Researcher: Our target, a bacterial DUF3786 domain-containing protein, presents greasy helix faces right beside acidic side chains and polar loops. How does a nanobody cover the former while finding partners for the latter?

Target sequence: MLYNRCSEVDENFWRDLAQADPEDILQRTGVRRNHNALHIPYFNRELVVDQEQRRIFLADAPADEPGFRRCLITLLYLLLIDKSALGPPVSPLELPGATMFFQQSGPHAIPSAPLEERFGRDLPGFLEVGRRLGAETRAGGDAALAFRVFPGLTVEVILWLADDEFPAQVSFTVPAQLHRFWQHDAVLGLLGVVVKELLQADTPAAK

Starting nanobody: EVQLVESGGGVVQPGGSLRLSCVASRIKIRYITIAWYRQTPGNQRDWLATIGVMGLIEYADSVKGRFTVSRDNAKNTVYLQMNSLRPEDTALYYCRDVQTDYWGQGTLVTVSS

The predicted pose of the binder on its target:
């Protein structure tokens, strides 16, 4: 993929944000506005969206800008999501049109494999990164964790541990009706952000 | 209702090139994932390429290396650049928002010697 940095997001998304009614954004998402910035809960942290400078950054680490994917899904959230219209957790594969988009392998594969490889025999490690990211526990699998990526946009990660007969399995949920607001490659991007956050929270240096 | 209109088809010789256009109305192309398909009479529509909102691009093996999809958000248009055309590429070509069941009229490409 060629896109790596927030600055590579098409400037027309920023123009759309500048032209959007700020009160509509606040009503649909419940995010907070403070002077010239939007403040968005992001896991147990906060993203700051500075429309004037066209920057998106973590409030507690402003020199560490999000990459392209995190930046674009943040803009798509602000521009498109109505959290009151999202429904209960469903598999991404249950969203209308999903089976024509998601594949078993390649760039459109649901990104479960890295988590299966890392946590498939390490339940305590899975629960610990959940705690670090502020996840809530859920029923399901050998363990299931709910991660609030943005307000109203919760992703569940459900882990079945490997055993003698079967490899580990990870599955995800997203809110029902997400397809009304986002295309499936943005849903894939969201899952990629969750995977990256879990793996980054697992590093010994991050403790 | 969303409308995607295909154009740019025509008659070309084998080895030639064509650029097809997919112009959106009533929506901004930067918010939708567009796929190209083609169809010959009596057959199912074949998927060719997809370009996503997040910038992921995929091609069917049958066209990889010969066809290129691109997007121009300022013109609200997705393109399919078709090079090294073969008689087997003769078909009606469609672009489509992957999350709807809408199919336009398509644009006809004829590759003949």
């Amino acid at each position: 993929m060629l896109y790596n940095r927030c600055s590579e997001v098409d400037e027309n998304f920023w123009r759309d944000l500048a032209q959007a009614d700020p009160e509509d954004i606040l009503q649909r998402t419940g995010v907070r506005r403070n002077h010239n910035a939007l403040h968005i809960p992001y896991f147990n942290r906060e993203l700051v969206v500075d429309q004037e400078q066209r920057r998106i950054f973590l409030a507690d680490a402003p020199a560490d800008e999000p990459g392209f994917r995190r930046c674009l899904i943040t803009l798509l959230y602000l521009l498109l999501i109505d959290k009151s219209a999202l429904g209960p957790p469903v598999s991404p594969l249950e969203l209308p049109g999903a089976t024509m988009f998601f594949q078993q392998s390649g760039p459109h594969a649901i990104p479960s494999a890295p988590l299966e490889e890392r946590f498939g025999r390490d339940l305590p490690g899975f629960l610990e990164v959940g705690r670090r990211l502020g996840a809530e526990t859920r029923a399901g699998g050998d363990a299931a964790l709910a991660f609030r990526v943005f307000p109203g946009l919760t992703v569940e990660v459900i882990l079945w541990l490997a055993d003698d007969e079967f490899p580990a399995q990870v599955s995800f949920t997203v809110p029902a009706q997400l397809h009304r607001f986002w295309q499936h490659d943005a849903v894939l991007g969201l899952l990629g952000v969750v995977v990256k956050e879990l793996l980054q929270a697992d590093t010994p240096a991050a403790k | 209702e969303v409308q995607l209109v295909e154009s740019g088809g025509g008659v070309v010789q084998p080895g030639g090139s064509l650029r097809l256009s997919c112009v959106a109305s009533r929506i901004k192309i930067r918010y939708i994932t567009i796929a190209w398909y083609r169809q010959t009479p009596g057959n199912q529509r074949d998927w060719l390429a997809t370009i996503g909102v997040m910038g992921l691009i995929e091609y069917a093996d049958s066209v990889k290396g010969r066809f290129t999809v691109s997007r121009d958000n300022a013109k609200n248009t997705v393109y399919l650049q078709m090079n090294s055309l073969r008689p087997e590429d003769t078909a009606l070509y469609y672009c489509r928002d992957v999350q709807t069941d809408y199919w336009g009229q398509g644009t006809l490409v004829t590759v003949s010697s």

Modeller: We can follow that through swaps in the binder, chosen by a script and each made on the running best. Every structure and verdict here is computed, with nothing measured. Numbering is sequential along each chain.

Researcher: We open with T33S in CDR1 and Q99N in CDR3. T33 hydrogen-bonds to target Q183 and D185, and Q99 to the backbone of target H179, W182 and H184. Is this an upgrade for binding?

Modeller: Yes, a predicted upgrade, and both swaps carry forward. The smaller residues keep those bonds, N99 adds another to target H184, and V98 meets target F101, though E58 loses its bond to target H108. Trimming may let the binder sit more snugly.

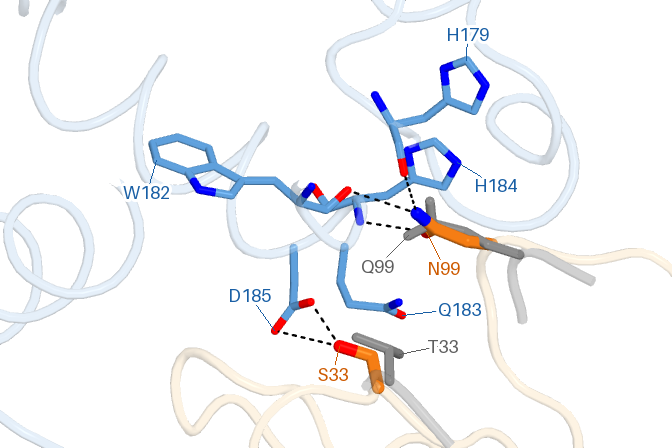
Q99N and T33S beside target H179 and W182 to D185, with old side chains gray, new ones orange and target residues blue. Dashes in these pictures mark polar contacts in a single prediction; the discussion ignores those that don't recur across predictions.

Researcher: G52L and I57L are in CDR2. G52 grazes target D185, and I57 has no steady partner. Up, down or flat?

Modeller: Up, by prediction, so both join the running best. L52 rests against target D185 and E58 regains its bond to target H108, while contact with target P107 goes. Leucine plausibly fills space that glycine leaves empty, though L57 could help indirectly.

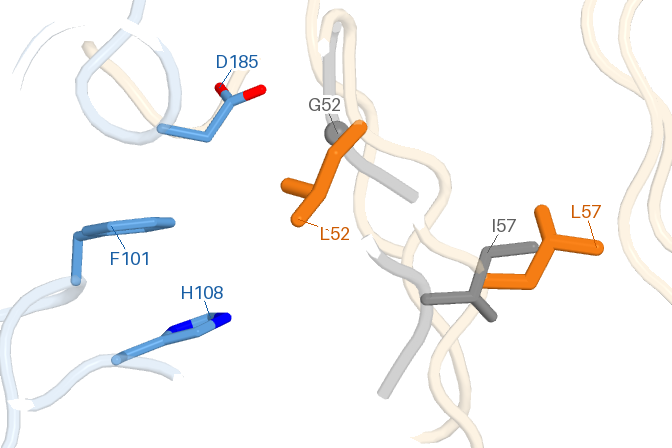
G52L and I57L with target F101, H108 and D185.

Researcher: Would Y31A with S33T strengthen the grip? Y31, in CDR1, lies against target F13, L76, L79 and L80 and hydrogen-bonds to target D16. S33 holds target Q183 and D185.

Modeller: No, the predicted grip is far weaker, and no reliable binding arrangement emerges. Threonine already works at 33 in the starting design, so losing the ring over that hydrophobic patch is the likelier cause.

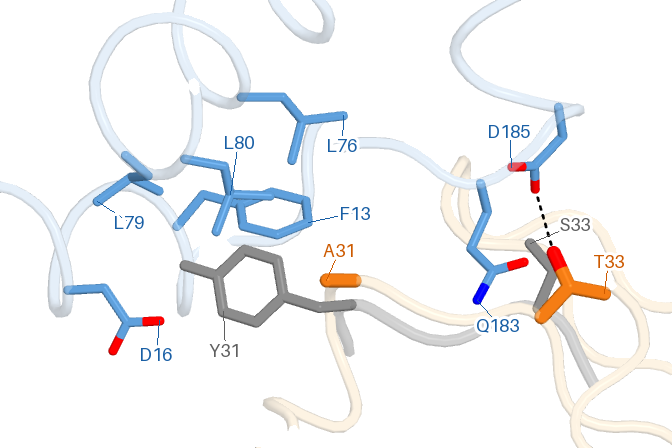
Y31A and S33T with target F13, D16, L76, L79, L80, Q183 and D185.

Researcher: Take K28R, Y31E and G55Y. K28 forms a salt bridge with target D16, Y31 covers the hydrophobic patch, and G55 brushes target Y3. Does the binder hold on any differently?

Modeller: Yes, it is predicted to lose hold badly, with no trustworthy placement. Glutamate would put negative charge among leucines and near target D16, a plausible cause, though the other swaps may contribute.

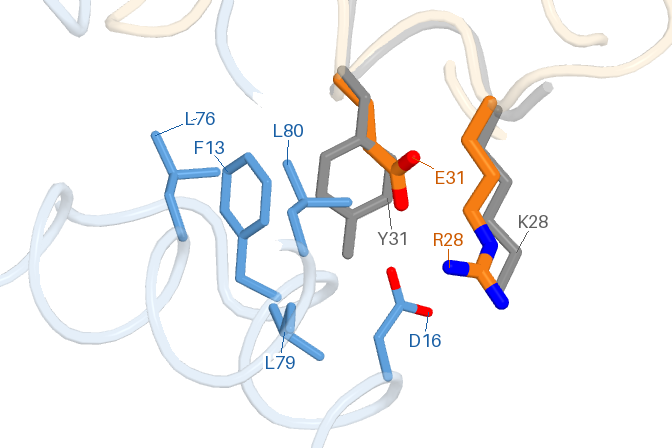
Y31E and K28R, laid onto the earlier pose, with target F13, D16, L76, L79 and L80.

Researcher: What about R30I, R96M and D101S? R30 in CDR1 leans on target N12 and F13 and pairs with target D16. In CDR3, R96 contacts target M100, which D101 only skims. An upgrade?

Modeller: No, a predicted downgrade. I30 keeps the packing but offers target D16 no polar partner, and M96 has no steady contact. Either loss could matter.

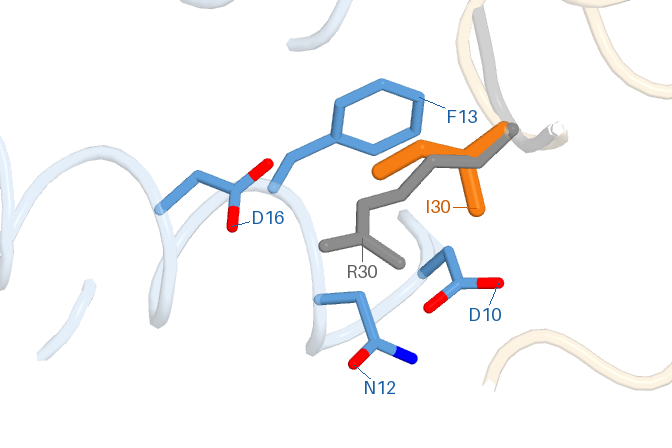
R30I with target D10, N12, F13 and D16.

Researcher: Y31W and S33F replace the tyrosine on the hydrophobic patch and the serine bonded to target Q183 and D185. Which way does binding go?

Modeller: Far down in the prediction, which finds no convincing complex. Tryptophan is bulkier and lacks tyrosine's hydroxyl, while phenylalanine probably crowds a polar spot. Their effects can't be separated.

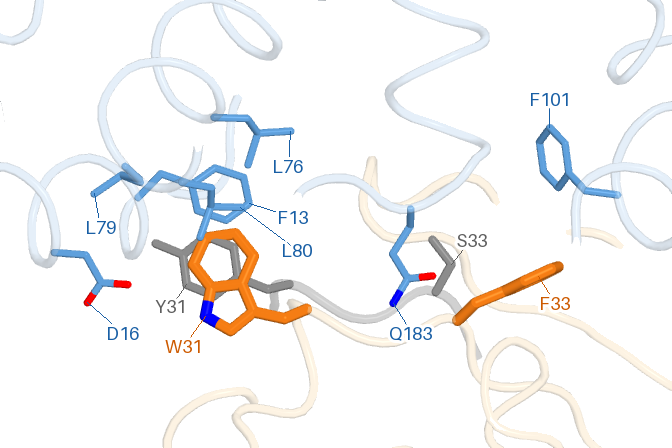
Y31W and S33F with target F13, D16, L76, L79, L80, F101 and Q183.

Researcher: Would L52Y and D101I tighten the grip? L52 sits against target D185, and D101 is at the fringe of target M100.

Modeller: No, the modelled grip weakens. Y52 keeps target D185, reaches target F101 and hydrogen-bonds to target H108, while I101 stays peripheral. The extra contacts leave the decline unexplained.

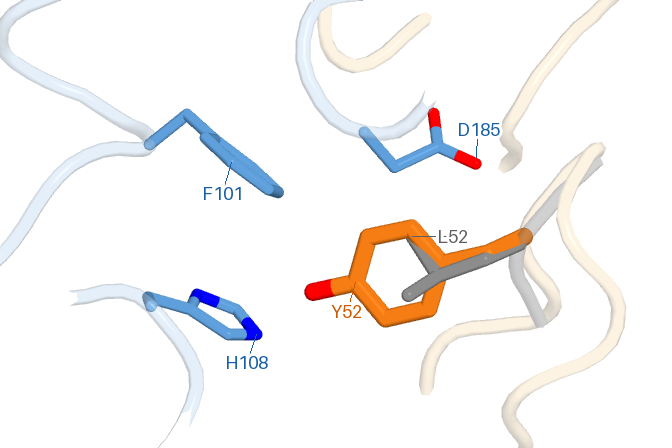
L52Y with target F101, H108 and D185.

Researcher: Consider S33E, E58L and R96Q. S33 bonds to target Q183 and D185, E58 in CDR2 bonds to target H108, and R96 touches target M100. Any difference in hold?

Modeller: Yes, a large predicted loss, without a dependable binding position. E33 would likely repel target D185, and leucine at 58 cannot supply the side-chain bond to target H108.

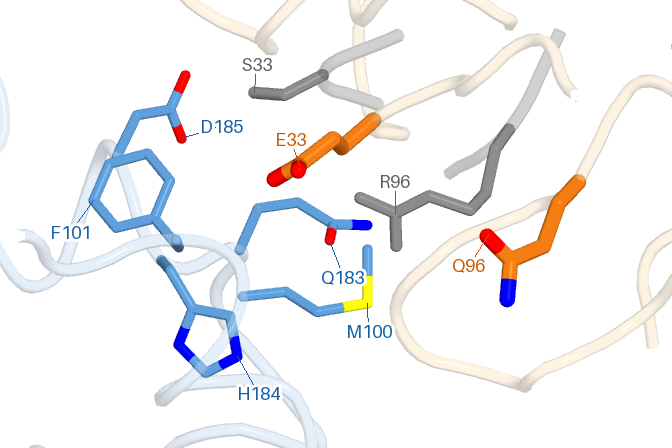
S33E and R96Q with target M100, F101, Q183, H184 and D185.

Researcher: Are R30K, I32L and N99Q an upgrade? R30 pairs with target D16, I32 in CDR1 grazes target Q183, and N99 bonds to the backbone of target H179, W182 and H184.

Modeller: No, a steep predicted downgrade. K30 keeps the salt bridge and L32 stays marginal, but of those backbone bonds Q99 retains only the one to target H184. The longer amide may fit poorly here, although it makes them all in the starting design.

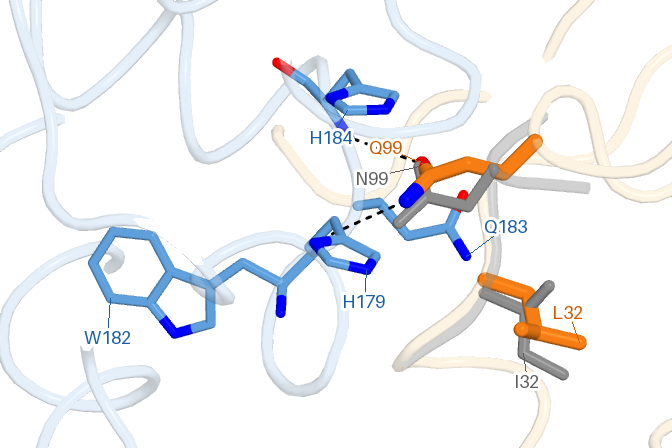
N99Q and I32L with target H179, W182, Q183 and H184.

Researcher: Now I32L comes with T50I and L56G in CDR2. I32 lightly touches target Q183, and neither T50 nor L56 has a steady partner. Up, down or flat?

Modeller: Up, as computed, and all three enter the running best. L32 still grazes target Q183, while I50 and G56 just brush target F101 and Y3 respectively. N99 regains an extra bond to target H184. With so little new contact, I suspect better loop seating.

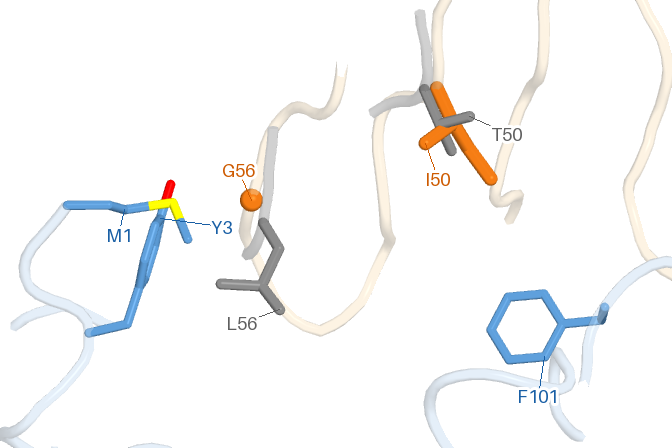
L56G and T50I with target M1, Y3 and F101.

Researcher: Would S33Y, I50W and E58D strengthen the grip? S33 bonds to target Q183 and D185, I50 skims target F101, and E58 bonds to target H108.

Modeller: No, the predicted grip is much weaker, and the binder has no credible placement. The large rings may crowd the interface, and aspartate may fall short of target H108.

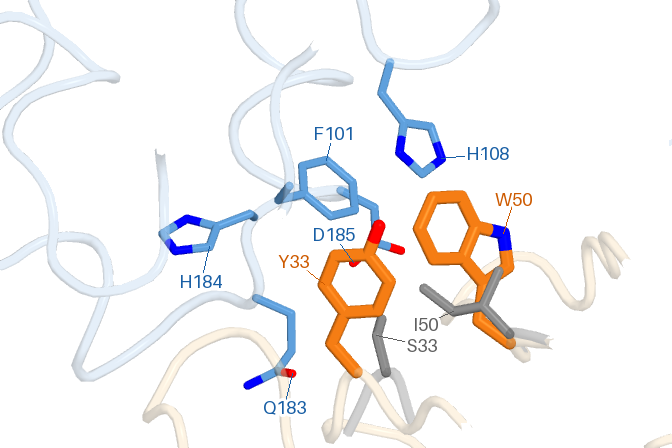
S33Y and I50W, laid onto the earlier pose, with target F101, H108, Q183, H184 and D185.

Researcher: I50L and G56N change residues that only brush target F101 and Y3. Does the hold change?

Modeller: Not really; it is predicted to be much the same, so the running best stays. L50 grazes target H108 and N56 finds no steady partner. These edge positions seem to allow some variety.

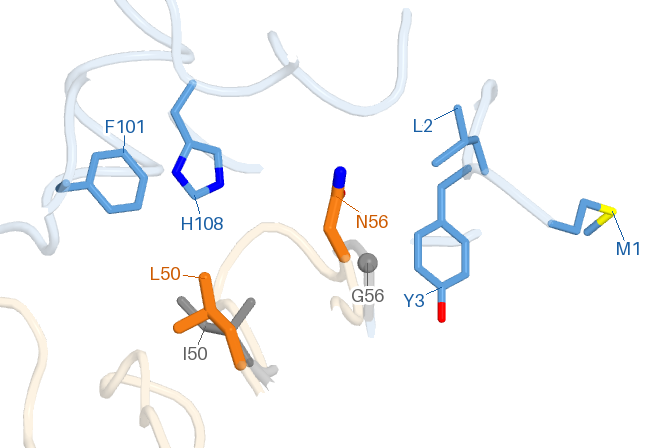
I50L and G56N with target M1, L2, Y3, F101 and H108.

Researcher: Are R30Q, S33P and N99Q an upgrade? R30 pairs with target D16, S33 bonds to target Q183 and D185, and N99 holds the target backbone around them.

Modeller: No, a major predicted downgrade. Q30 still hydrogen-bonds to target D16, but P33, lacking both hydroxyl and backbone NH, loses serine's bonds. Q99 trades its backbone partners for a bond to target Q183, which D97 releases. Disruption of this polar network is the likely cost.

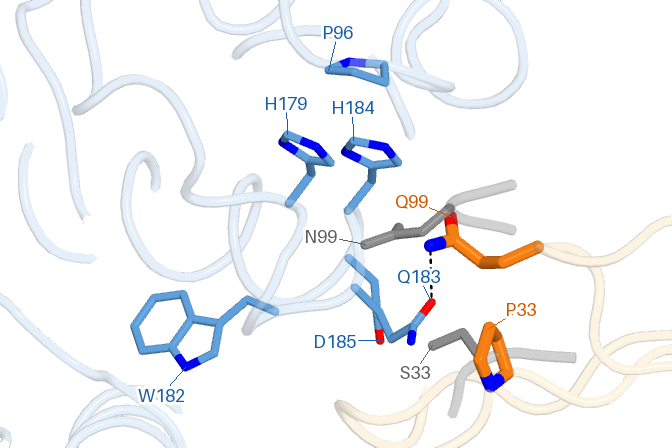
N99Q and S33P with target P96, H179 and W182 to D185.

Researcher: R30G, Y31R and L32W all lie in CDR1. R30 and Y31 share target F13 and D16, Y31 also covers the target leucines, and L32 skims target Q183. Where does binding move?

Modeller: Sharply down, by prediction. G30 makes little contact, and W32 rests on target Q183. R31 forms a salt bridge with target D16 but keeps only L80 of the target's patch. A charge pair apparently cannot make up for the lost packing.

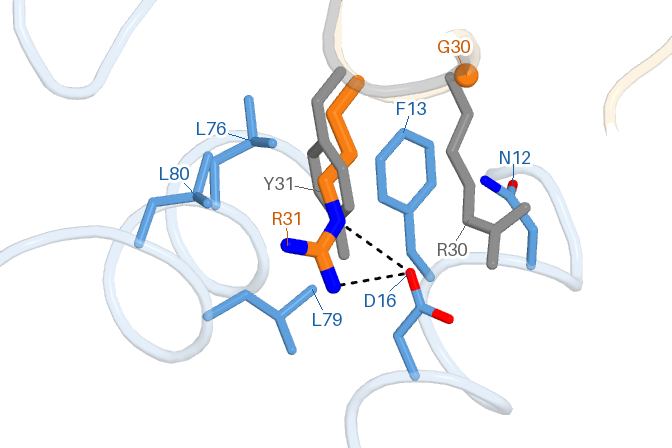
Y31R and R30G with target N12, F13, D16, L76, L79 and L80.

Researcher: Would Y31D and D97Y improve the grip? Y31 spans the hydrophobic patch, and D97 in CDR3 hydrogen-bonds to target Q183.

Modeller: No, the computed grip is far weaker. D31 only grazes target L80 and Q183, and Y97 loses the bond. A short acid seems ill suited to a greasy surface beside target D16, though both swaps remove contacts.

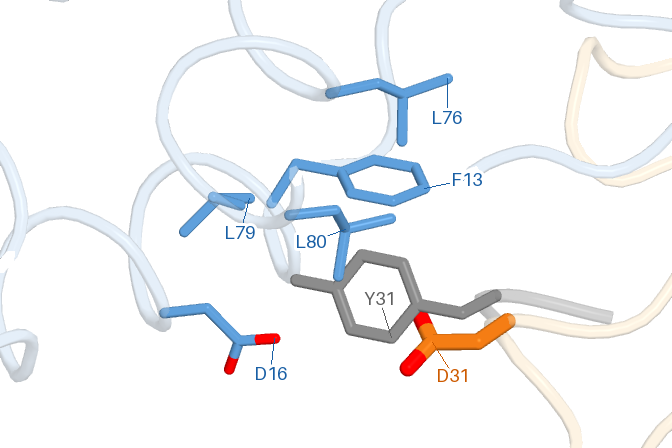
Y31D with target F13, D16, L76, L79 and L80.

Researcher: Take S33L and V53R. S33 bonds to target Q183 and D185. V53 in CDR2 nestles against target L76 and Q183, with a backbone bond to target D185. Any difference in hold?

Modeller: Yes, it loses much of its predicted hold. R53 gains a salt bridge to target D185 but leaves target L76, and L33 touches target F101, Q183 and D185 without hydrogen bonds. Close fit probably matters more here than added charge.

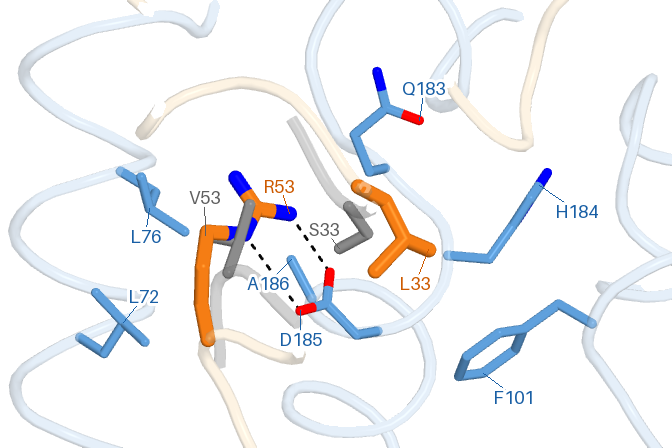
V53R and S33L with target L72, L76, F101 and Q183 to A186.

Researcher: Is Y31I with G55T an upgrade? Y31 covers the patch and bonds to target D16, while G55 brushes target Y3.

Modeller: No, a large predicted downgrade. T55 still brushes target Y3, but I31 sits on target D10, N12 and F13, away from the leucines. K28 loses its salt bridge, and R30 nears the like-charged target R15. The shift suggests that hydrophobicity alone does not seat CDR1.

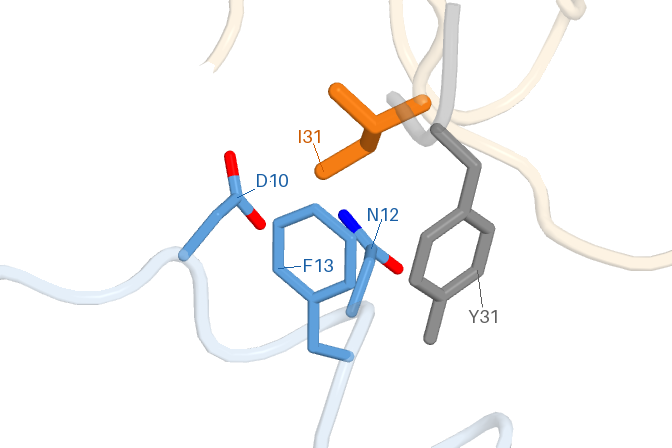
Y31I, with the old binder laid onto the new pose, beside target D10, N12 and F13.

Researcher: How about R30Y, L32I and D97N? R30 lies on target N12 and F13 and pairs with target D16, L32 grazes target Q183, and D97 bonds to it. Up, down or flat?

Modeller: Flat, as predicted, so the running best stays. Y30 keeps the packing and hydrogen-bonds to target D16, I32 remains marginal, and N97 keeps the bond to target Q183. Neutral partners may suffice at 30 and 97, although a new salt bridge from framework R71 to target D10 could be compensating.

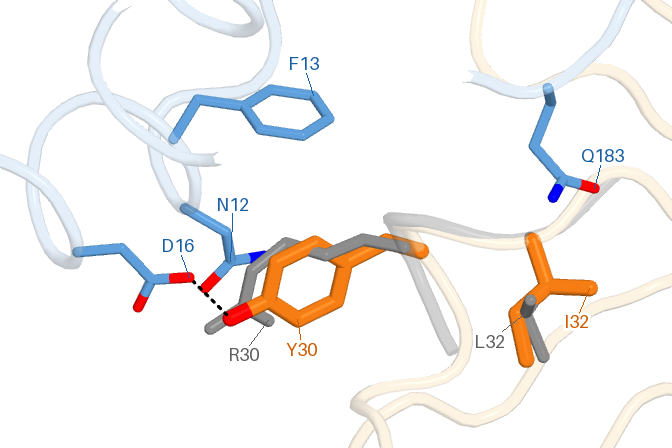
R30Y and L32I with target N12, F13, D16 and Q183.

Researcher: Which design comes out best overall?

Modeller: The one from round ten, carrying I32L, T33S, T50I, G52L, L56G, I57L and Q99N. It is predicted to bind far better than the start, with a confidently modelled interface.

Final nanobody: EVQLVESGGGVVQPGGSLRLSCVASRIKIRYLSIAWYRQTPGNQRDWLAIILVMGGLEYADSVKGRFTVSRDNAKNTVYLQMNSLRPEDTALYYCRDVNTDYWGQGTLVTVSS

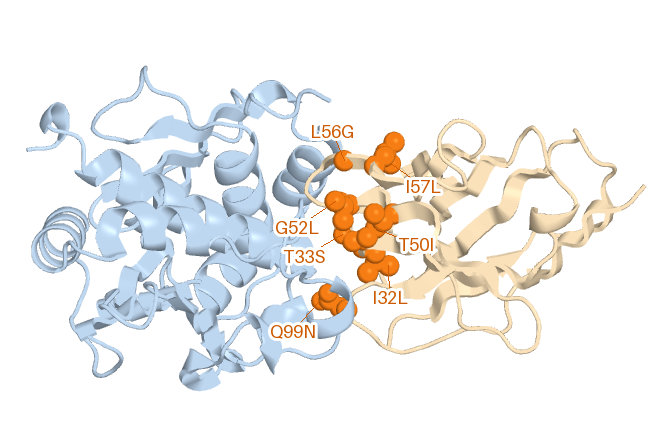
The whole final complex, with the target pale blue, the binder pale orange and side chains that differ from the start as orange spheres.

Researcher: So what does this target want from a binder?

Modeller: The predictions favor tyrosine at 31, whose ring covers target F13, L76, L79 and L80 while its hydroxyl reaches target D16. That acid also takes K28 and a hydrogen-bond donor at 30. Around target H179 to D185, they favor compact polar residues: serine at 33, asparagine at 99, and aspartate or asparagine at 97.

In CDR2, they favor nonpolar L52, V53 and M54, the last lying against target R69, L72, I73 and A186 and never varied, with E58 bonding to target H108. Positions 32, 50 and 56 appear to tolerate modest changes.

Because swaps come in groups, individual credit is uncertain. Still, the predictions argue against replacing Y31, putting bulk, charge or proline at 33, returning to glutamine at 99, or giving up hydrophobic packing for a salt bridge.